# An antibody Fv against the RNA-binding protein KhpA

The surface covered by this antibody Fv ran from a short helix, through a glycine-rich loop, to a longer, positively charged helix and a neighbouring strand. It belonged to KhpA, an RNA-binding protein from Bacillota.

Target sequence: MLELIKFVVGTFADDPDAAEYEVTENGNAVTVKITLPESDMGKVIGRQGKIAKALRTIVRAGGLKENKKYNIEIAERGEKV

Starting Fv: VH: QVQLLESGAVLARPGTSVKISCKASGFSFKYSFLHWVKQRPGQGLEWIGGNDLKKGVVMYDPKFQGRVTITADTSTSTVFMELSSLRSEDTAVYYCARLTAKGFAYWGQGTLVTVSS VL: DIQMTQSPSSLSASVGDRVTITCKASQDIDDDLSWYQQKPEKAPKSLIYYADNLVDGVPSRFSGSGSGTDYTLTISSLQPEDFATYYCLQLDSDPWTFGGGTKVEIK

The predicted pose of the binder on its target:
Amino acid sequence: MLELIKFVVGTFADDPDAAEYEVTENGNAVTVKITLPESDMGKVIGRQGKIAKALRTIVRAGGLKENKKYNIEIAERGEKV
Amino acid sequence: QVQLLESGAVLARPGTSVKISCKASGFSFKYSFLHWVKQRPGQGLEWIGGNDLKKGVVMYDPKFQGRVTITADTSTSTVFMELSSLRSEDTAVYYCARLTAKGFAYWGQGTLVTVSS
Amino acid sequence: DIQMTQSPSSLSASVGDRVTITCKASQDIDDDLSWYQQKPEKAPKSLIYYADNLVDGVPSRFSGSGSGTDYTLTISSLQPEDFATYYCLQLDSDPWTFGGGTKVEIK
Repeated sequence: MLELIKFVVGTFADDPDAAEYEVTENGNAVTVKITLPESDMGKVIGRQGKIAKALRTIVRAGGLKENKKYNIEIAERGEKV
Repeated sequence: QVQLLESGAVLARPGTSVKISCKASGFSFKYSFLHWVKQRPGQGLEWIGGNDLKKGVVMYDPKFQGRVTITADTSTSTVFMELSSLRSEDTAVYYCARLTAKGFAYWGQGTLVTVSS
Repeated sequence: DIQMTQSPSSLSASVGDRVTITCKASQDIDDDLSWYQQKPEKAPKSLIYYADNLVDGVPSRFSGSGSGTDYTLTISSLQPEDFATYYCLQLDSDPWTFGGGTKVEIK
């Protein structure tokens, strides 16, 4: 699953090597936090937000095959949680 | 800390123009998405338009097209909204808001524009 | 344009009540719906994005649900600070449109 997520990010990001990924598992729930540089946030916000939605749809469908619930969290670099 | 500081209240006459500002701090202005939202007294929220600052593209609700101009000054991290040919129904609070991956997460304090005849 | 029909326009409730607010879109908005809370003379505050994702720092008594054209905001146990006006917003198609709002008043 993470390799697919990285592949999709690589198709739209100007700086894919700056993207960071954190995977947190709690039972069947899997959260993938994707941290993007500010320059790539436009690919996931506003009119371009359909890329993020497509990614959420793909990982939810794939998660059903794995008996897991995948959640995508997208964060901006420099935004600490 | 993210801040959106709007310009002060304005009294204007019908048929004139008003230009209000929103000064941003605490985030990278040049990659941000800054939008304007109208609220008439006692009424709901209405999206006006917004600016994709990286691309330099502005989008507008067609109902405001031709009367609203949204601009930006990167050197001062400030977005502007100019509304021309003012009418009484333009009396409202105008909010600037920053769009993030989590929706409109940050809002200015609002600018009251009063159009009096 | 996508019309967002929000209901009810107002309601009266007591502390501890379960409150349900709905938004119906005139077409499928692909879960791209957010919820905002606004108190008098204050800017709106974001509660929920992408139909069911809770914004950090928002109490867990708030939840979102729905898909397609029909979306719901639920407050499981109303608190005194929750008396406010609530708005939905679709971000799927230009122009972006808010619902008409739901005023939640103390009974």

All structures and changes in binding were computed, not measured. Numbering is sequential along each chain; binder residues are marked VH or VL. Each mutant was built on and compared with the baseline, the best design so far.

## The target's short helix and its surroundings

According to the prediction, the VH p.Tyr31Arg mutant bound worse than the baseline. The tyrosine had rested against the target's Glu38 and Ser39. Arginine might have paired with that glutamate, but it could not be placed reliably, leaving the loss unexplained. Tyrosine stayed.

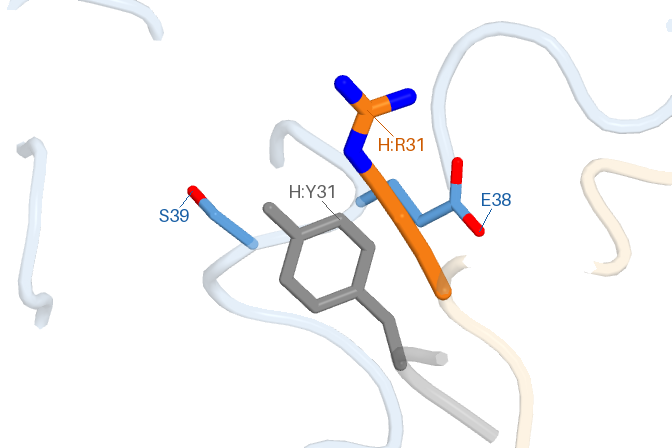
VH p.Tyr31Arg beside target Glu38 and Ser39, with the old side chain gray, the new one orange and target residues blue. Here and below, any dashes link polar atoms that lie close in one sampled model; the text follows the consensus of the predictions, so the two can differ.

Combining VH p.Phe33Glu, VH p.Met59Phe and VL p.Tyr50Phe brought a predicted gain in complex formation, and all were kept. The pose shifted. VH position 33 left the target's Gly42 and Ile45 to lie against Arg47 and hydrogen-bond to the Gln48 backbone. VH Phe59 added Gln48 to methionine's contact with Arg47, while VL Phe50 kept Arg56 and reached Arg60.

VH Asp52 also formed a salt bridge with target Arg47, although hydrogen bonds to Glu38 and Ser39 were lost. Surrounding that arginine with acidic and nonpolar groups plausibly helped, but no replacement could be credited alone.

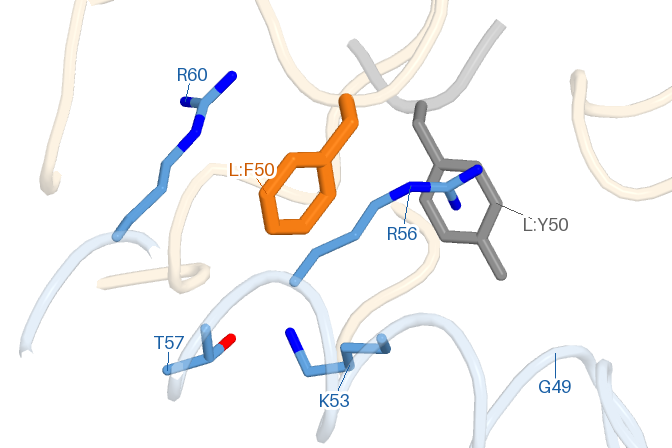
VL p.Tyr50Phe with target Lys53, Arg56, Thr57 and Arg60.

Following VH p.Ser28His, VL p.Phe50Lys and VL p.Asp92Trp, the modelled complex was far less stable, and the mutant was dropped. VH Ser28 had touched target Glu38, VL Phe50 had lain against Arg56 and Arg60, and VL Asp92 had paired with Lys53. No dependable pose emerged, but adding positive charge and removing an acid beside a basic helix seemed a likely cause.

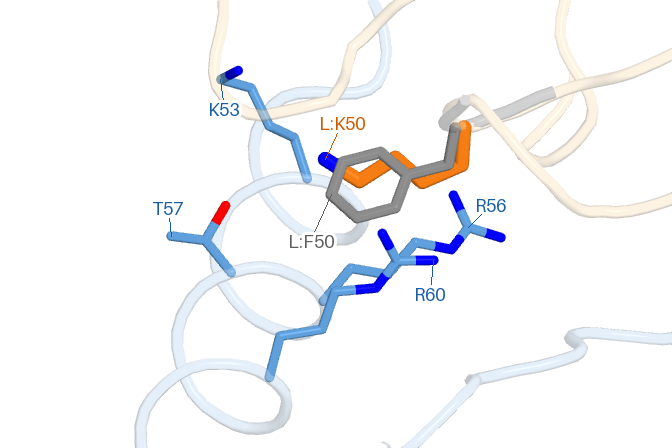
VL p.Phe50Lys, overlaid on the earlier pose, near target Arg56 and Arg60.

With VH p.Lys55Glu, the target was expected to be held far more tightly. The lysine had only grazed target Arg47, a like charge, whereas glutamate formed a salt bridge with it. Turning possible repulsion into attraction probably explained the gain, despite a lost backbone hydrogen bond from VL Ile29 to target Lys53. This became the baseline.

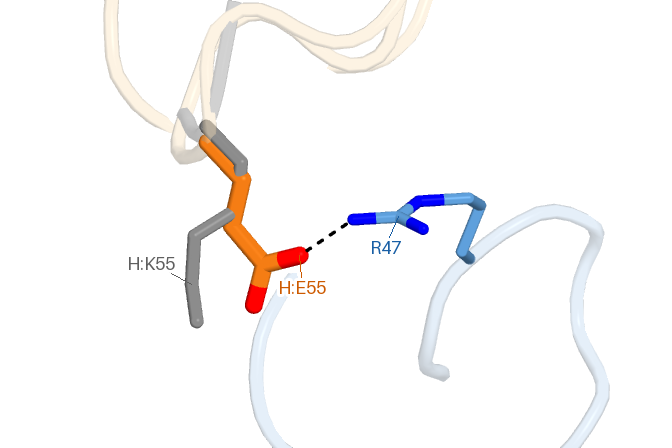
VH p.Lys55Glu beside target Arg47.

When VH p.Tyr31Arg was paired with VL p.Asp92Asn, predicted affinity increased, and both were carried forward. The tyrosine had by now touched only target Ser39; arginine kept that contact and added a salt bridge to Glu38. VL Asn92 hydrogen-bonded to target Lys53 in place of aspartate's salt bridge, and VH Arg98 lost its pairing with target Glu76. Since arginine alone had hurt earlier, its value may have depended on the shifted pose or the accompanying replacement.

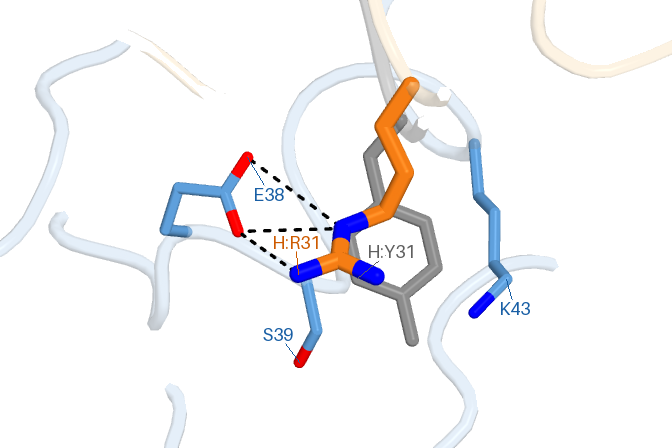
VH p.Tyr31Arg with target Glu38, Ser39 and Lys43.

## Around the target's Arg47–Gln48 loop

The computed affinity of the VH p.Phe59Trp, VL p.Asp32Thr mutant sank far below the baseline. VH Phe59 had covered target Arg47 and Gln48, and VL Asp32 had formed a salt bridge with Lys53. The new arrangement was uncertain, so either an oversized ring or the missing charge could have been responsible. Neither replacement was kept.

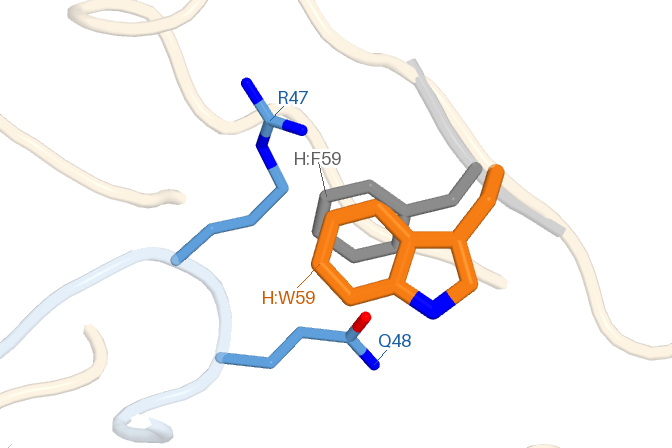
VH p.Phe59Trp, overlaid on the earlier pose, beside target Arg47 and Gln48.

The VH p.Phe59Val, VL p.Ile29Pro mutant was predicted to bind far worse and was discarded. The model offered no trustworthy pose. Valine may have been too short to cover target Arg47 and Gln48. VL Ile29 had merely brushed target Lys53, but proline could have distorted a loop carrying several acidic contacts.

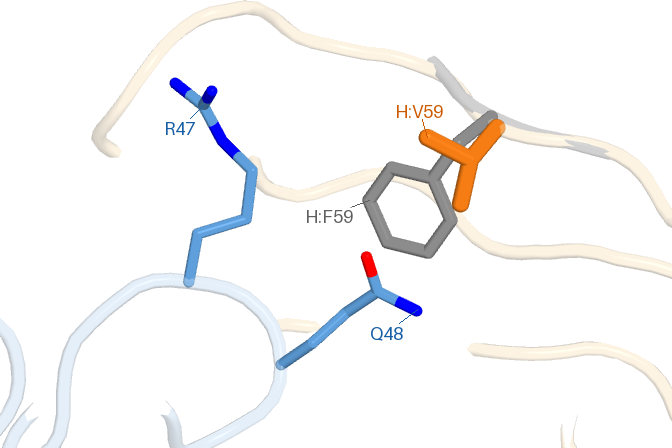
VH p.Phe59Val, overlaid on the earlier pose, beside target Arg47 and Gln48.

For VH p.Lys102Asn with VL p.Trp96Tyr, the computed consequence was a large loss in complex formation, so the baseline stood. VH Lys102 had paired with target Glu73, and VL Trp96 had pressed against Gln48. One replacement removed a charge and the other shrank a ring, but neither could be located with confidence or blamed separately.

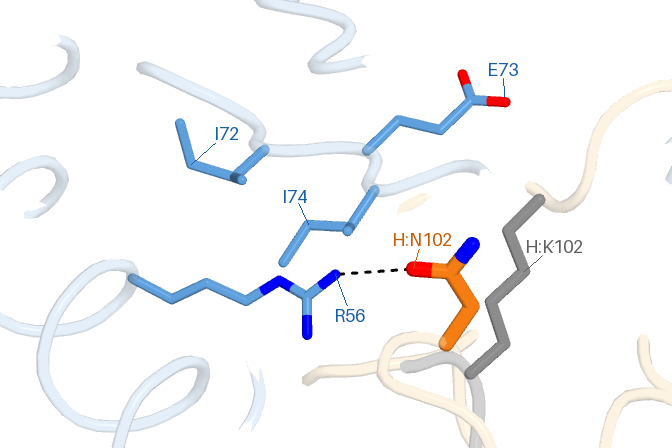
VH p.Lys102Asn near target Arg56, Ile72, Glu73 and Ile74.

After VL p.Trp96His alone, the complex was predicted to be far less stable. Histidine, which had no well-defined placement, was rejected. Together with the tyrosine mutant, this suggested that tryptophan's broad ring was needed against target Gln48, or perhaps to support the junction between VH and VL.

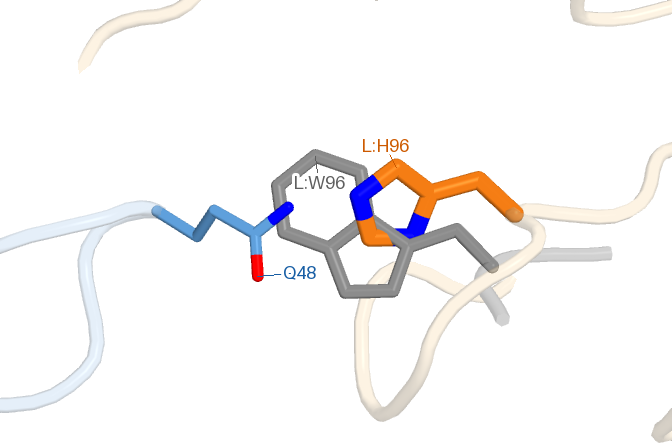
VL p.Trp96His beside target Gln48.

Given VL p.Asn92Ile and VL p.Asp94Ile, the target was expected to be held far more weakly. The original side chains had hydrogen-bonded to target Lys53 and Gln48, respectively. The pose was unresolved, but isoleucine's side chain cannot hydrogen-bond and probably suited these polar partners poorly. Both replacements were dropped.

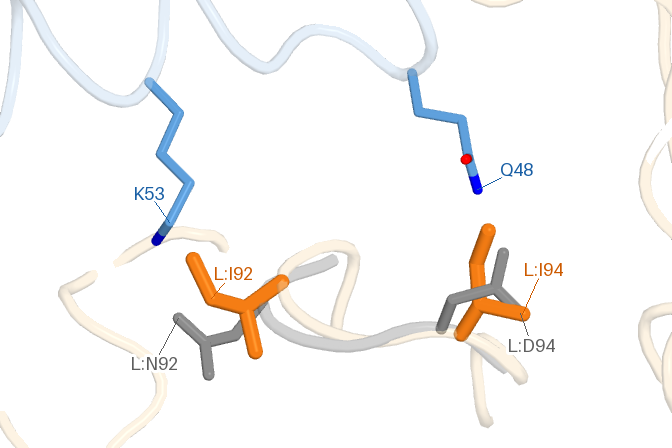
VL p.Asn92Ile and p.Asp94Ile, overlaid on the earlier pose, with target Gln48 and Lys53.

With the reversion VH p.Glu33Phe, predicted affinity decreased sharply, so glutamate stayed. It had lain along target Arg47 and hydrogen-bonded to the Gln48 backbone, a bond the phenyl ring could not make. No convincing pose remained. A residue tolerated in the starting design apparently no longer fitted the shifted interface.

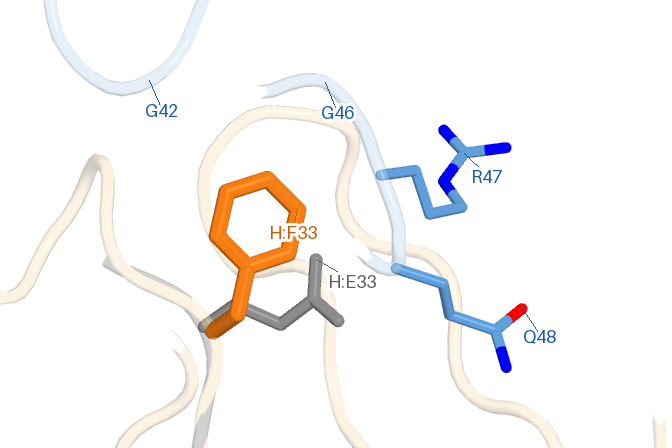
VH p.Glu33Phe, overlaid on the earlier pose, with target Gly42, Gly46, Arg47 and Gln48.

## Along the target's basic helix

The modelled affinity of the VH p.Phe59Met, VL p.Asp31Tyr, VL p.Phe50Tyr mutant fell far below the baseline, and it was set aside. Its pose was uncertain. The replacements restored two starting residues in place of the phenylalanines facing target Arg47 and Arg56, and removed the acid that had paired VL position 31 with Arg60. Their separate costs were unknown.

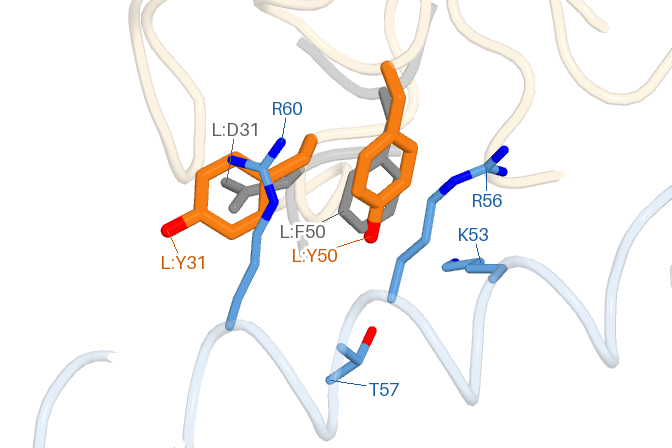
VL p.Phe50Tyr and p.Asp31Tyr with target Lys53, Arg56, Thr57 and Arg60.

The prediction for VH p.Leu99Ile, VH p.Tyr106Asp and VL p.Asp31Leu was far worse binding, and none was retained. VH Leu99 had touched target Gln48, VH Tyr106 had hydrogen-bonded to Glu79, and VL Asp31 had paired with Arg60. With no reliable structure, suspicion fell on an acid introduced near Glu79 and, again, the missing partner for Arg60.

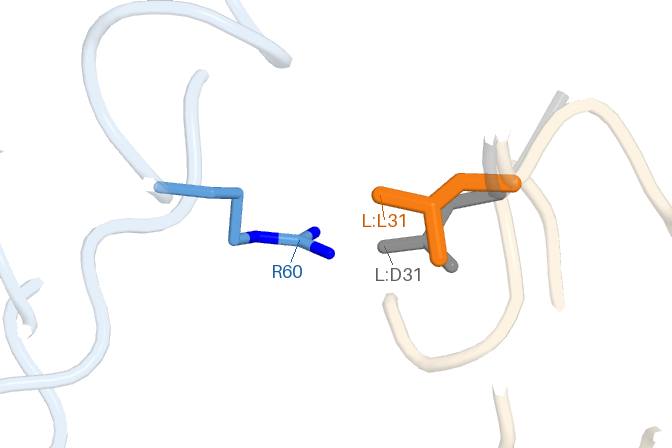
VL p.Asp31Leu beside target Arg60.

Together, VH p.Phe104Leu, VL p.Asp30Trp and VL p.Asn92Asp produced a computed gain in complex formation and became the baseline. VL Asp92 regained its salt bridge to target Lys53. VL Trp30 only skimmed Lys53 and Thr57, where aspartate had made a salt bridge and a hydrogen bond. VH position 104 made no consistent target contact before or after, and VH Lys102 lost its pairing with target Glu73. These contacts did not readily explain the gain.

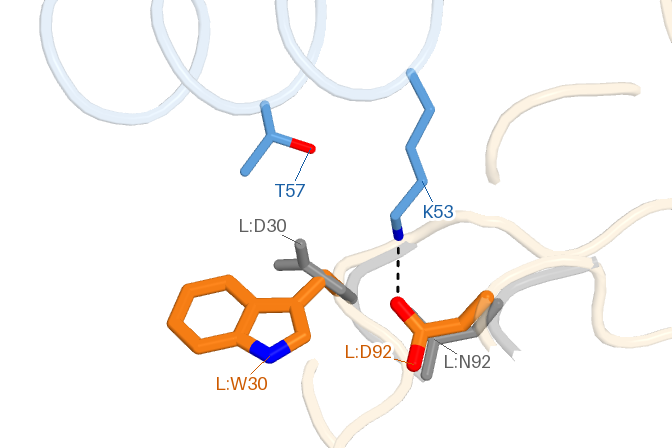
VL p.Asp30Trp and p.Asn92Asp with target Lys53 and Thr57.

Following VL p.Asp32Gln, VL p.Phe50Glu and VL p.Asp94Asn, the predicted complex was far less stable, and the baseline was kept. VL Gln32 still touched target Lys53 but lacked the salt bridge, while VL Asn94 preserved the hydrogen bond to Gln48. VL Glu50 gained a salt bridge to target Arg56 but stopped packing against Arg60, and VL Tyr49 lost contact with Arg56. The new charge pair apparently could not offset the lost aromatic packing and acidic groups.

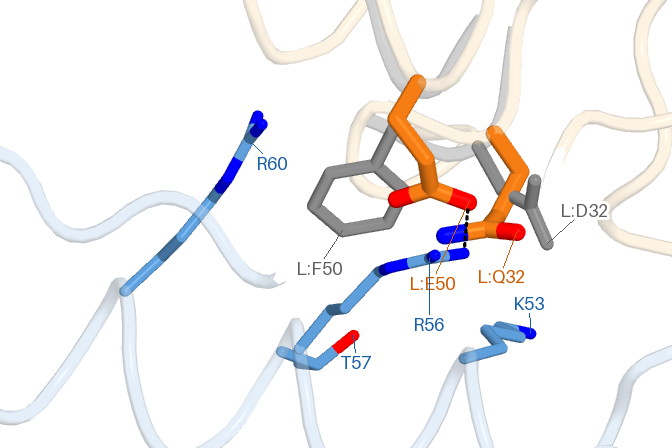
VL p.Phe50Glu and p.Asp32Gln with target Lys53, Arg56, Thr57 and Arg60.

## The interface as a whole

The best design carried VH Arg31, Glu33, Glu55, Phe59 and Leu104, with VL Trp30 and Phe50; VL Asp92 had returned to its starting identity. It was predicted to bind far better than the starting Fv, through a confidently modelled interface.

Final Fv: VH: QVQLLESGAVLARPGTSVKISCKASGFSFKRSELHWVKQRPGQGLEWIGGNDLKEGVVFYDPKFQGRVTITADTSTSTVFMELSSLRSEDTAVYYCARLTAKGLAYWGQGTLVTVSS VL: DIQMTQSPSSLSASVGDRVTITCKASQDIWDDLSWYQQKPEKAPKSLIYFADNLVDGVPSRFSGSGSGTDYTLTISSLQPEDFATYYCLQLDSDPWTFGGGTKVEIK

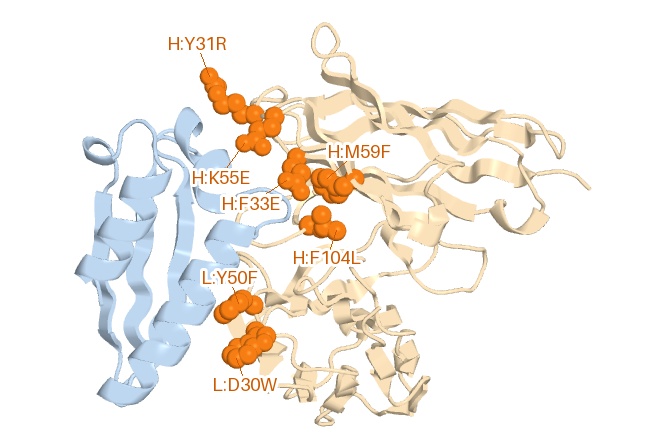
The final complex, with the target pale blue, the binder pale orange and side chains differing from the start as orange spheres.

The predictions favored acids around the target's Arg47–Gln48 loop, at VH 33, 52 and 55, with aromatic cover from VH Phe59 and VL Trp96 and a hydrogen-bonding side chain at VL 94. Single replacements supported VH Glu33, VH Glu55 and VL Trp96 most directly.

Along the basic helix, they favored acids at VL 32 and 92 for target Lys53 and at VL 31 and 52 for Arg60, with VL Tyr49 and Phe50 against Arg56. Asparagine was also tolerated at VL 92, and VH Arg31 suited target Glu38 only in the later setting.

The changes to avoid were positive charge facing the target's arginines, a smaller ring at VL 96, and nonpolar side chains at VH 33 or VL 31, 92 and 94. Giving up either phenylalanine at VH 59 or VL 50 also fared poorly, though much of this evidence came from combined replacements.